Scientist: The starting design is a nanobody against a beta-1,3-N-acetylglucosaminyltransferase family protein from Macleaya cordata.

The target sequence: MASSSCLKIFYTFLLLTILLEGACATTCDLSSLRITQTITTRQVAGKPEYEVNVSNWCACAQSNVRLRCAGFKTVEKIDPAVLKQDNEFCLLLSGKPLKQNADVQFRYASDTPYNFTVASSKIQCN

The starting binder: EVQLVESGGGLVQAGGSLRLSCVASGITIKNNAMAWYRQPPGNERDWVATIGDDSTLYADSVKGRFTVSRDNAKNTLYLQMNSLEPEDTATYYCWDSRGNIWGQGTLVTVSS

How does it sit?

Colleague: Its framework does much of the touching. Numbering sequentially along each chain, without an antibody scheme, binder Tyr37 hydrogen-bonds to target Tyr50 and, with Arg45 and Trp102, covers target Thr112 and Pro113. Binder Trp47 rests on target Gln43 and Pro48. CDR2 lies along the target from Ile39 to Gln43, while CDR3 reaches target Thr38, Ile39, Tyr50, Pro113 and Asn115. These structures, and every gain, loss or tie, are computed estimates rather than measurements.

Scientist: Each step mutates the incumbent, the best binder so far. What about Ser97 to Arg, in CDR3, where the serine rests against target Thr38?

Colleague: It scores far below the start, and the model cannot place it reliably. Arginine is probably too long for a site so near the target strand.

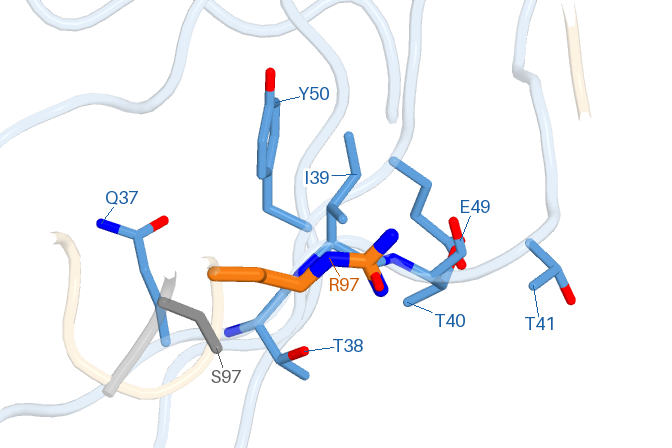
Ser97 to Arg is overlaid on the earlier pose, with the old side chain gray, the new one orange and target residues, including Thr38 and Ile39, blue. Dashes in these pictures mark polar contacts in a single prediction; the text follows the consensus of the predictions, so the two can differ.

Scientist: In CDR2, Leu57 lies against target Thr41, Arg42 and Gln43. How does Leu57 to His fare?

Colleague: By the model, it is much less likely to bind. No dependable arrangement emerges, perhaps because a rigid ring fits this stretch poorly.

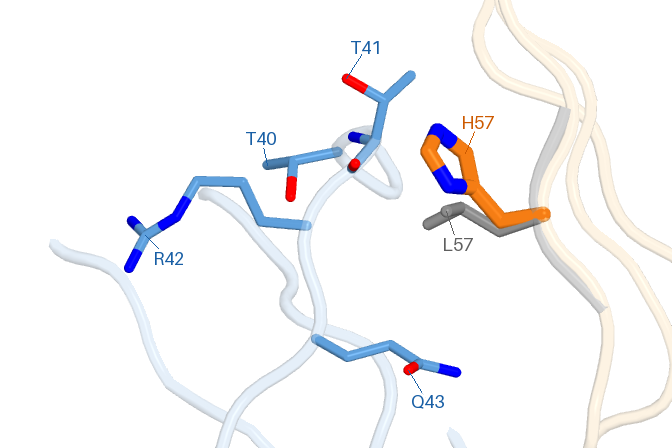
Leu57 to His is overlaid on the earlier pose beside target Thr41, Arg42 and Gln43.

Scientist: And Thr50 to Trp? That CDR2 threonine touches target Ile39.

Colleague: The mutation is predicted to be severely damaging, leaving the binder's placement uncertain. An indole likely needs more room than there is beside target Ile39.

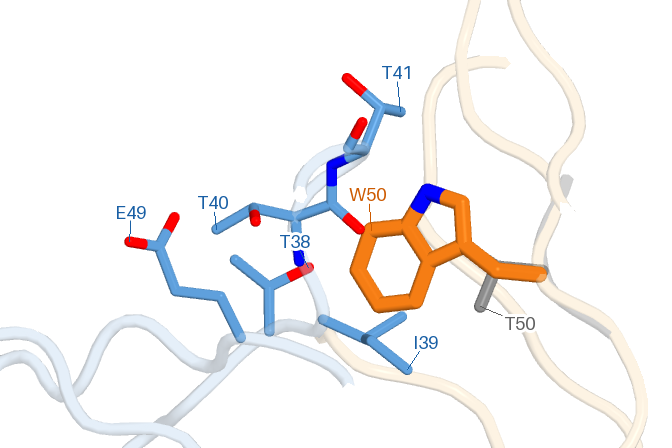
Thr50 to Trp is overlaid on the earlier pose near target Ile39 and Thr41.

Scientist: Arg98, in CDR3, only grazes target Gln37. What does Arg98 to Phe do?

Colleague: It comes out ahead in the prediction and becomes the incumbent. The phenylalanine has no consistent contact with the target, so the contacts don't explain the gain.

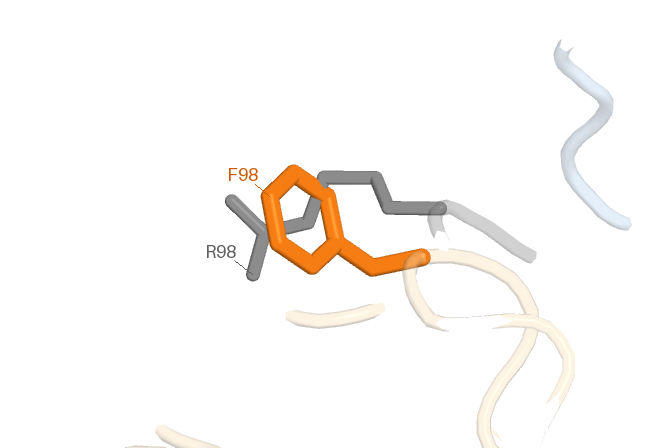
Arg98 to Phe is shown with no target residue close enough to draw.

Scientist: What about Met34 to Leu, in CDR1? The methionine just brushes target Ile39.

Colleague: That scores below the incumbent, so methionine stays. Leucine makes the same faint contact. This position usually points into a nanobody's core, so the cost may lie in internal packing.

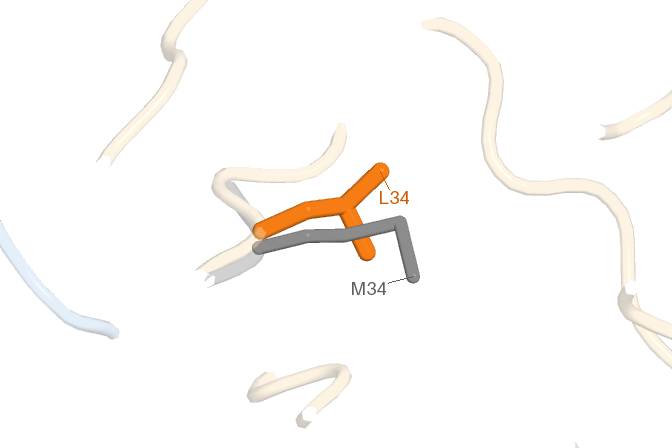
Met34 to Leu appears with no target residue in drawing range.

Scientist: Leu57 to His comes up again, now alongside Phe98, with the leucine still against target Thr41, Arg42 and Gln43. What happens?

Colleague: It falls far behind in the prediction, again without a trustworthy placement. The CDR3 change apparently does nothing to accommodate histidine here.

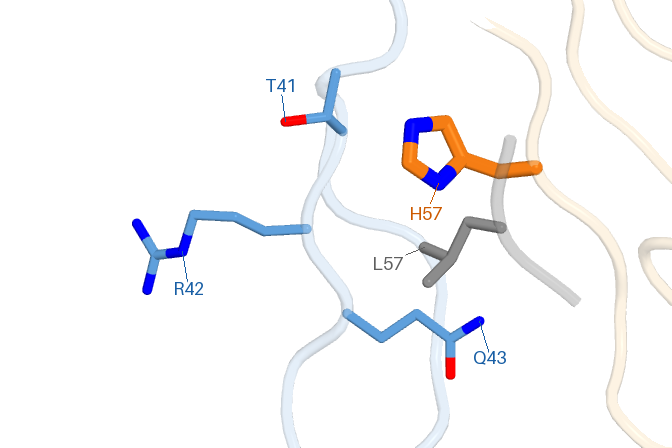
Leu57 to His is shown beside target Thr41, Arg42 and Gln43.

Scientist: Trp95, in CDR3, contacts target Ile39, Tyr50 and Pro113. How about Trp95 to Met?

Colleague: The variant is far less likely to bind, by the model, and has no clear docking position. Methionine is hydrophobic too, but its thin, flexible chain probably cannot bridge those residues as a broad indole does.

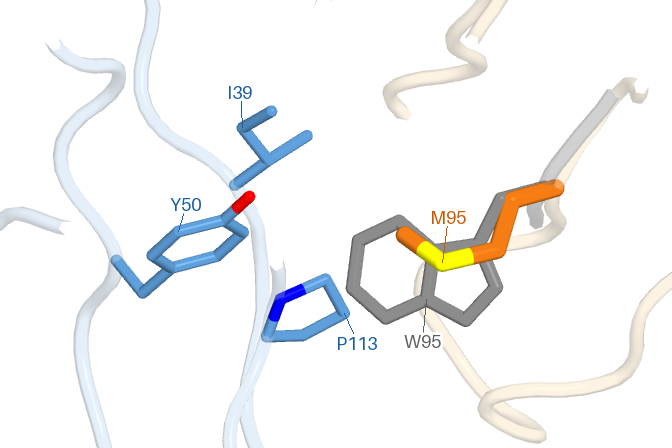
Trp95 to Met is overlaid on the earlier pose among target Ile39, Tyr50 and Pro113.

Scientist: In the incumbent, Ser97 both touches target Thr38 and hydrogen-bonds to it. What of Ser97 to Thr?

Colleague: It is predicted to be damaging. Threonine still touches target Thr38, but the hydrogen bond goes, as does binder Arg45's contact with target Thr112. The added methyl may turn the hydroxyl away from its partner.

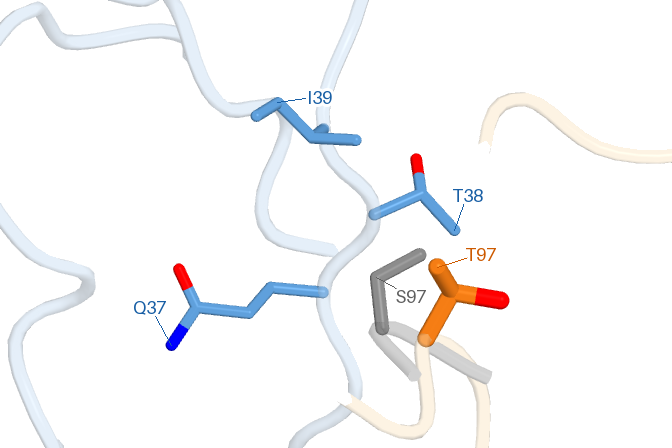
Ser97 to Thr is shown with target Gln37, Thr38 and Ile39.

Scientist: And Leu57 to Tyr, replacing the leucine that lies along target Thr41 to Gln43?

Colleague: It scores far below the incumbent, with no reliable complex. As with histidine, a ring seems hard to fit here.

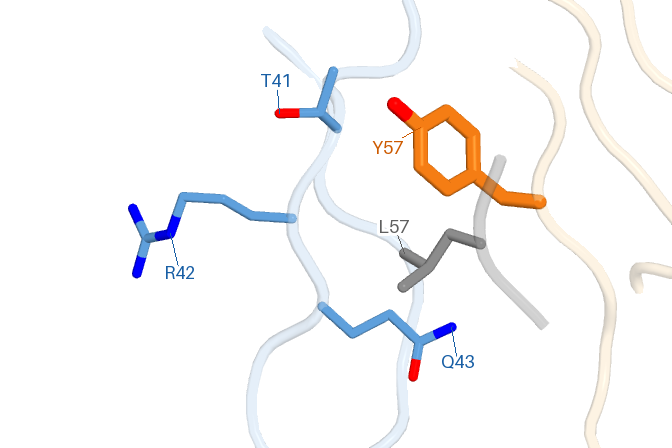
Leu57 to Tyr appears next to target Thr41, Arg42 and Gln43.

Scientist: What about Leu57 to Ser, facing those same target residues?

Colleague: This mutation is predicted to be advantageous, and joins Phe98 in the incumbent. Serine touches target Thr41 and hydrogen-bonds to its backbone and to target Gln43. Binder Thr50 now reaches target Thr41 too. A small hydroxyl likely satisfies polar groups that leucine could only cover.

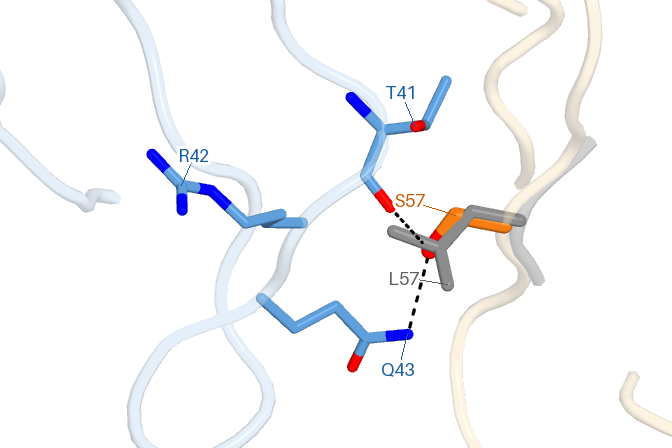
Leu57 to Ser is shown with target Thr41, Arg42 and Gln43.

Scientist: With Thr50 now touching target Ile39 and Thr41, how does Thr50 to Ala do?

Colleague: It is predicted to be tolerated, with no real gain, so threonine stays. Alanine keeps only the target Ile39 contact. Binder Ser55 stops packing against target Thr41, and binder Ser57 and Ser97 lose their hydrogen bonds to target Gln43 and the Ile39 backbone, respectively. Why those losses cost so little is unclear, but modest size may be the main requirement here.

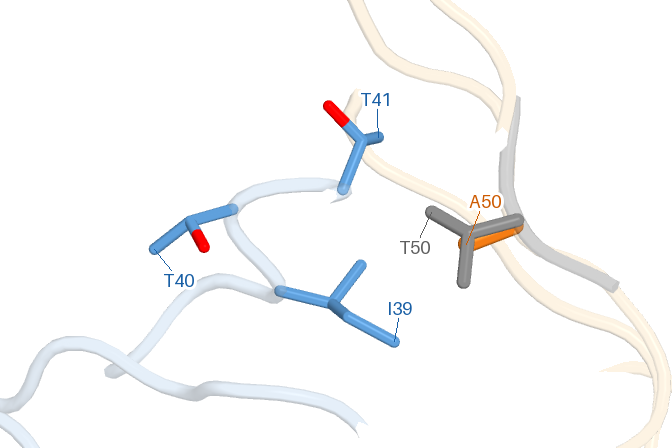
Thr50 to Ala is shown near target Ile39, Thr40 and Thr41.

Scientist: Ser57 bonds to the target's Thr41 backbone and Gln43. What does Ser57 to Asn give?

Colleague: A design much less likely to bind, by the model, and one it cannot position with confidence. Asparagine is polar, but its longer amide probably presents the wrong geometry for those bonds.

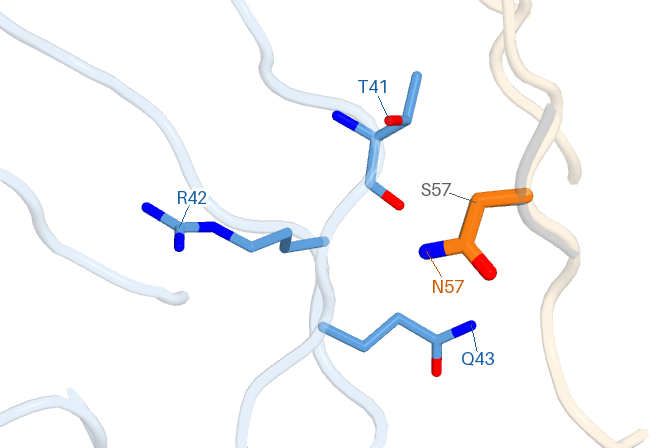
Ser57 to Asn is overlaid on the earlier pose by target Thr41, Arg42 and Gln43.

Scientist: And Ser57 to Ala, starting from those same bonds?

Colleague: It comes out far behind in the prediction. Alanine touches target Thr41 but makes neither bond. Binder Thr50 loses target Thr41, and binder Ser97 switches its hydrogen bond from the target's Ile39 backbone to Thr38. Since only a hydroxyl is removed, smallness alone seems insufficient.

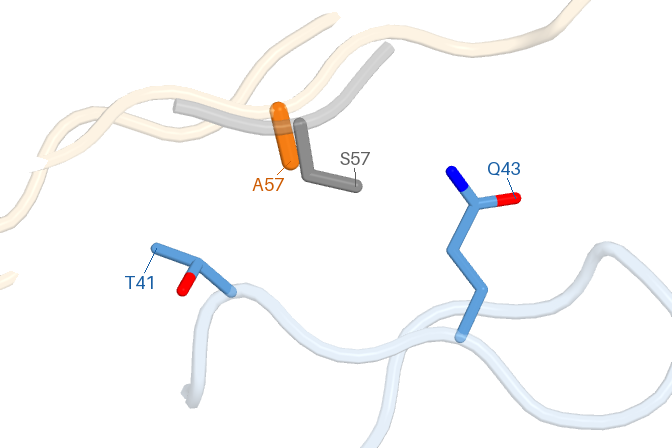
Ser57 to Ala appears beside target Thr41 and Gln43.

Scientist: The incumbent's Ser97 touches target Thr38 and Ile39 and bonds to the latter's backbone. What about Ser97 to Gly?

Colleague: That is predicted to be highly damaging, and no convincing complex forms. Glycine removes the hydroxyl and may also loosen CDR3. Taken with arginine and threonine, it suggests that both serine's size and its bonding matter.

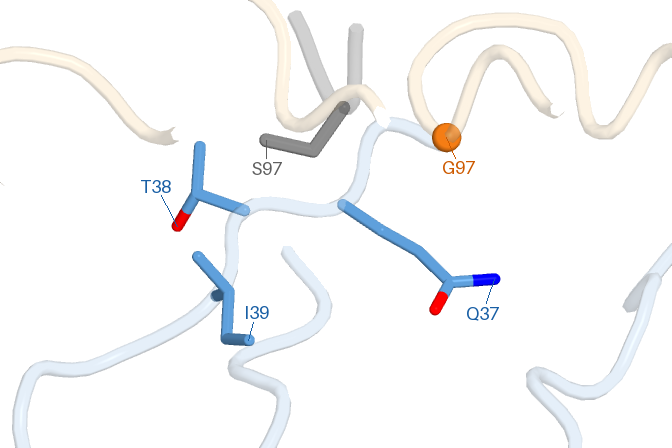
Ser97 to Gly is shown alongside target Gln37, Thr38 and Ile39.

Scientist: Ser55, in CDR2, touches target Thr41 and hydrogen-bonds to it. How does Ser55 to Gly fare?

Colleague: It scores above the incumbent and is carried forward. Glycine hardly reaches target Thr41, and binder Thr50 loses its contact there, but binder Asp54 now hydrogen-bonds to that residue. Binder Asn100 also regains its starting bond to target Asn115. Glycine's backbone freedom may let the CDR2 turn settle more comfortably.

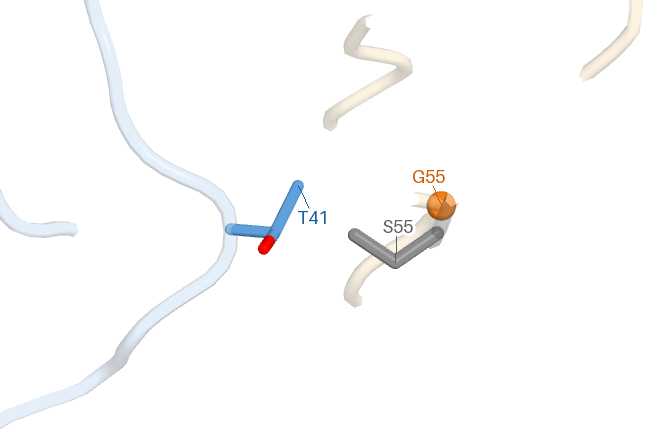
Ser55 to Gly is shown next to target Thr41.

Scientist: On that background, Ser57 still bonds to target Thr41 and Gln43. What happens with Ser57 to Tyr?

Colleague: The prediction puts it far behind, with its placement unresolved. Tyrosine has a hydroxyl, but on the end of a bulky ring it presumably cannot stand in for serine's.

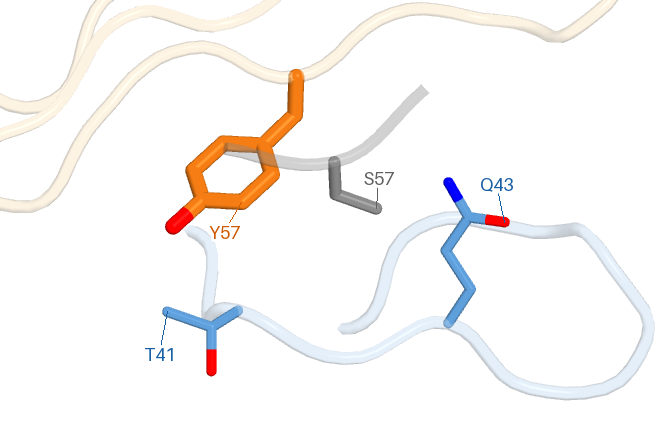
Ser57 to Tyr appears with target Thr41 and Gln43.

Scientist: Next door, Tyr58 hydrogen-bonds through its backbone to target Gln43. What about Tyr58 to Thr?

Colleague: It scores about level, so tyrosine remains. Threonine makes the same backbone bond, which probably explains why the side chain swap matters little.

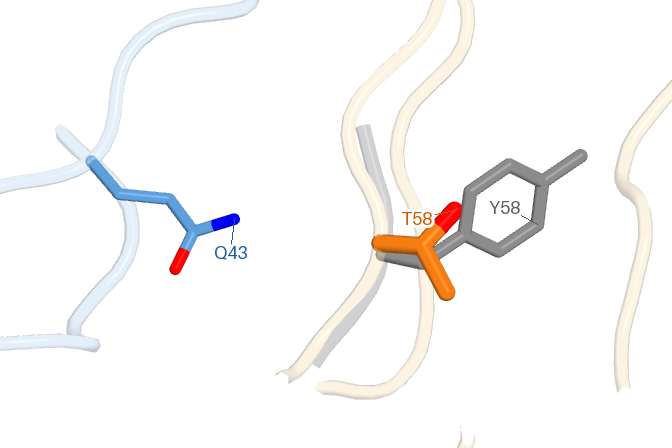
Tyr58 to Thr is shown beside target Gln43.

Scientist: And Met34 to Ser, where the methionine still only skims target Ile39?

Colleague: By the model, it is less likely to bind. The marginal contact persists, while binder Asn100 loses its bond to target Asn115. With leucine also behind, methionine may support the binding loops from within.

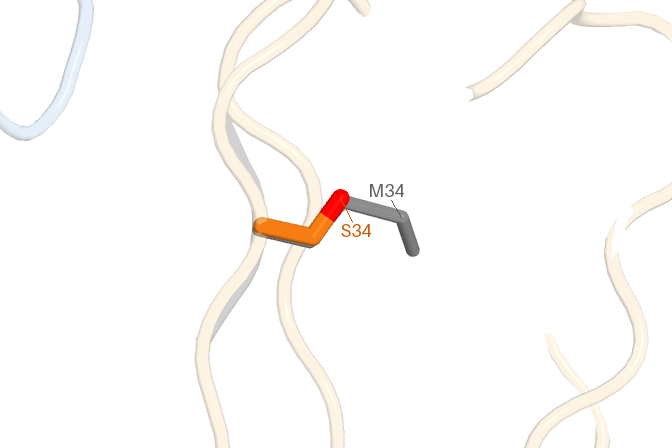
Met34 to Ser is shown with no target residue near enough to include.

Scientist: Asn100, in CDR3, hydrogen-bonds to target Asn115. What does Asn100 to Gln do?

Colleague: It is predicted to be tolerated, roughly tying with the incumbent, which stays. Glutamine instead touches and hydrogen-bonds to target Gln37, so one polar contact plausibly offsets the other.

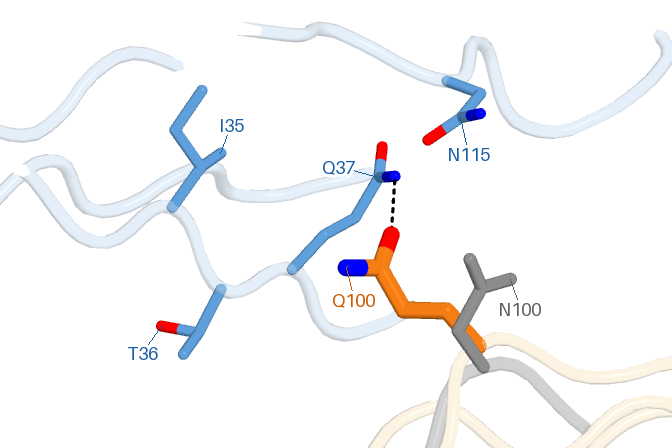
Asn100 to Gln is shown with target residues including Gln37 and Asn115.

Scientist: Which design is best overall?

Colleague: The one combining Arg98 to Phe, Leu57 to Ser and Ser55 to Gly. It scores far above the start, with a confidently predicted interface.

Its sequence: EVQLVESGGGLVQAGGSLRLSCVASGITIKNNAMAWYRQPPGNERDWVATIGDDGTSYADSVKGRFTVSRDNAKNTLYLQMNSLEPEDTATYYCWDSFGNIWGQGTLVTVSS

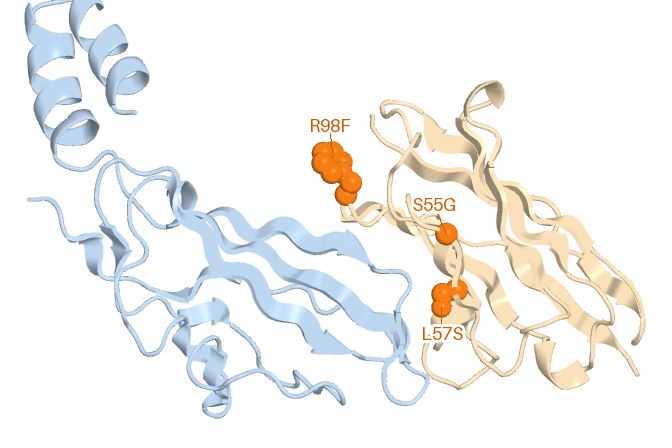
The whole final complex is shown with the target pale blue, the binder pale orange and side chains that differ from the start as orange spheres.

Scientist: So what does this target want from a binder?

Colleague: The predictions favor a broad aromatic side chain, Trp95, over the target's Ile39, Tyr50 and Pro113. Binder Tyr37, Arg45, Trp47 and Trp102 extend the interface, though no step tests them. Nor does any test binder Asp46, which sits near the like charge of target Asp111.

Along the target's Thr38 to Gln43 stretch, they favor small, precisely placed hydroxyls: binder Ser57 for the target's Thr41 backbone and Gln43, and binder Ser97 for the target's Ile39 backbone. They also prefer glycine at binder position 55, with Asp54 bonding to target Thr41, and a compact residue at binder position 50. Binder Phe98 and Met34 are favored for reasons that direct contacts don't reveal.

There is some modelled latitude in the binder for alanine at 50, threonine at 58 and glutamine at 100. The predictions argue against rings at 50 or 57, arginine at 97, trading Trp95 for a slimmer chain, and replacing either key serine, even with a close relative.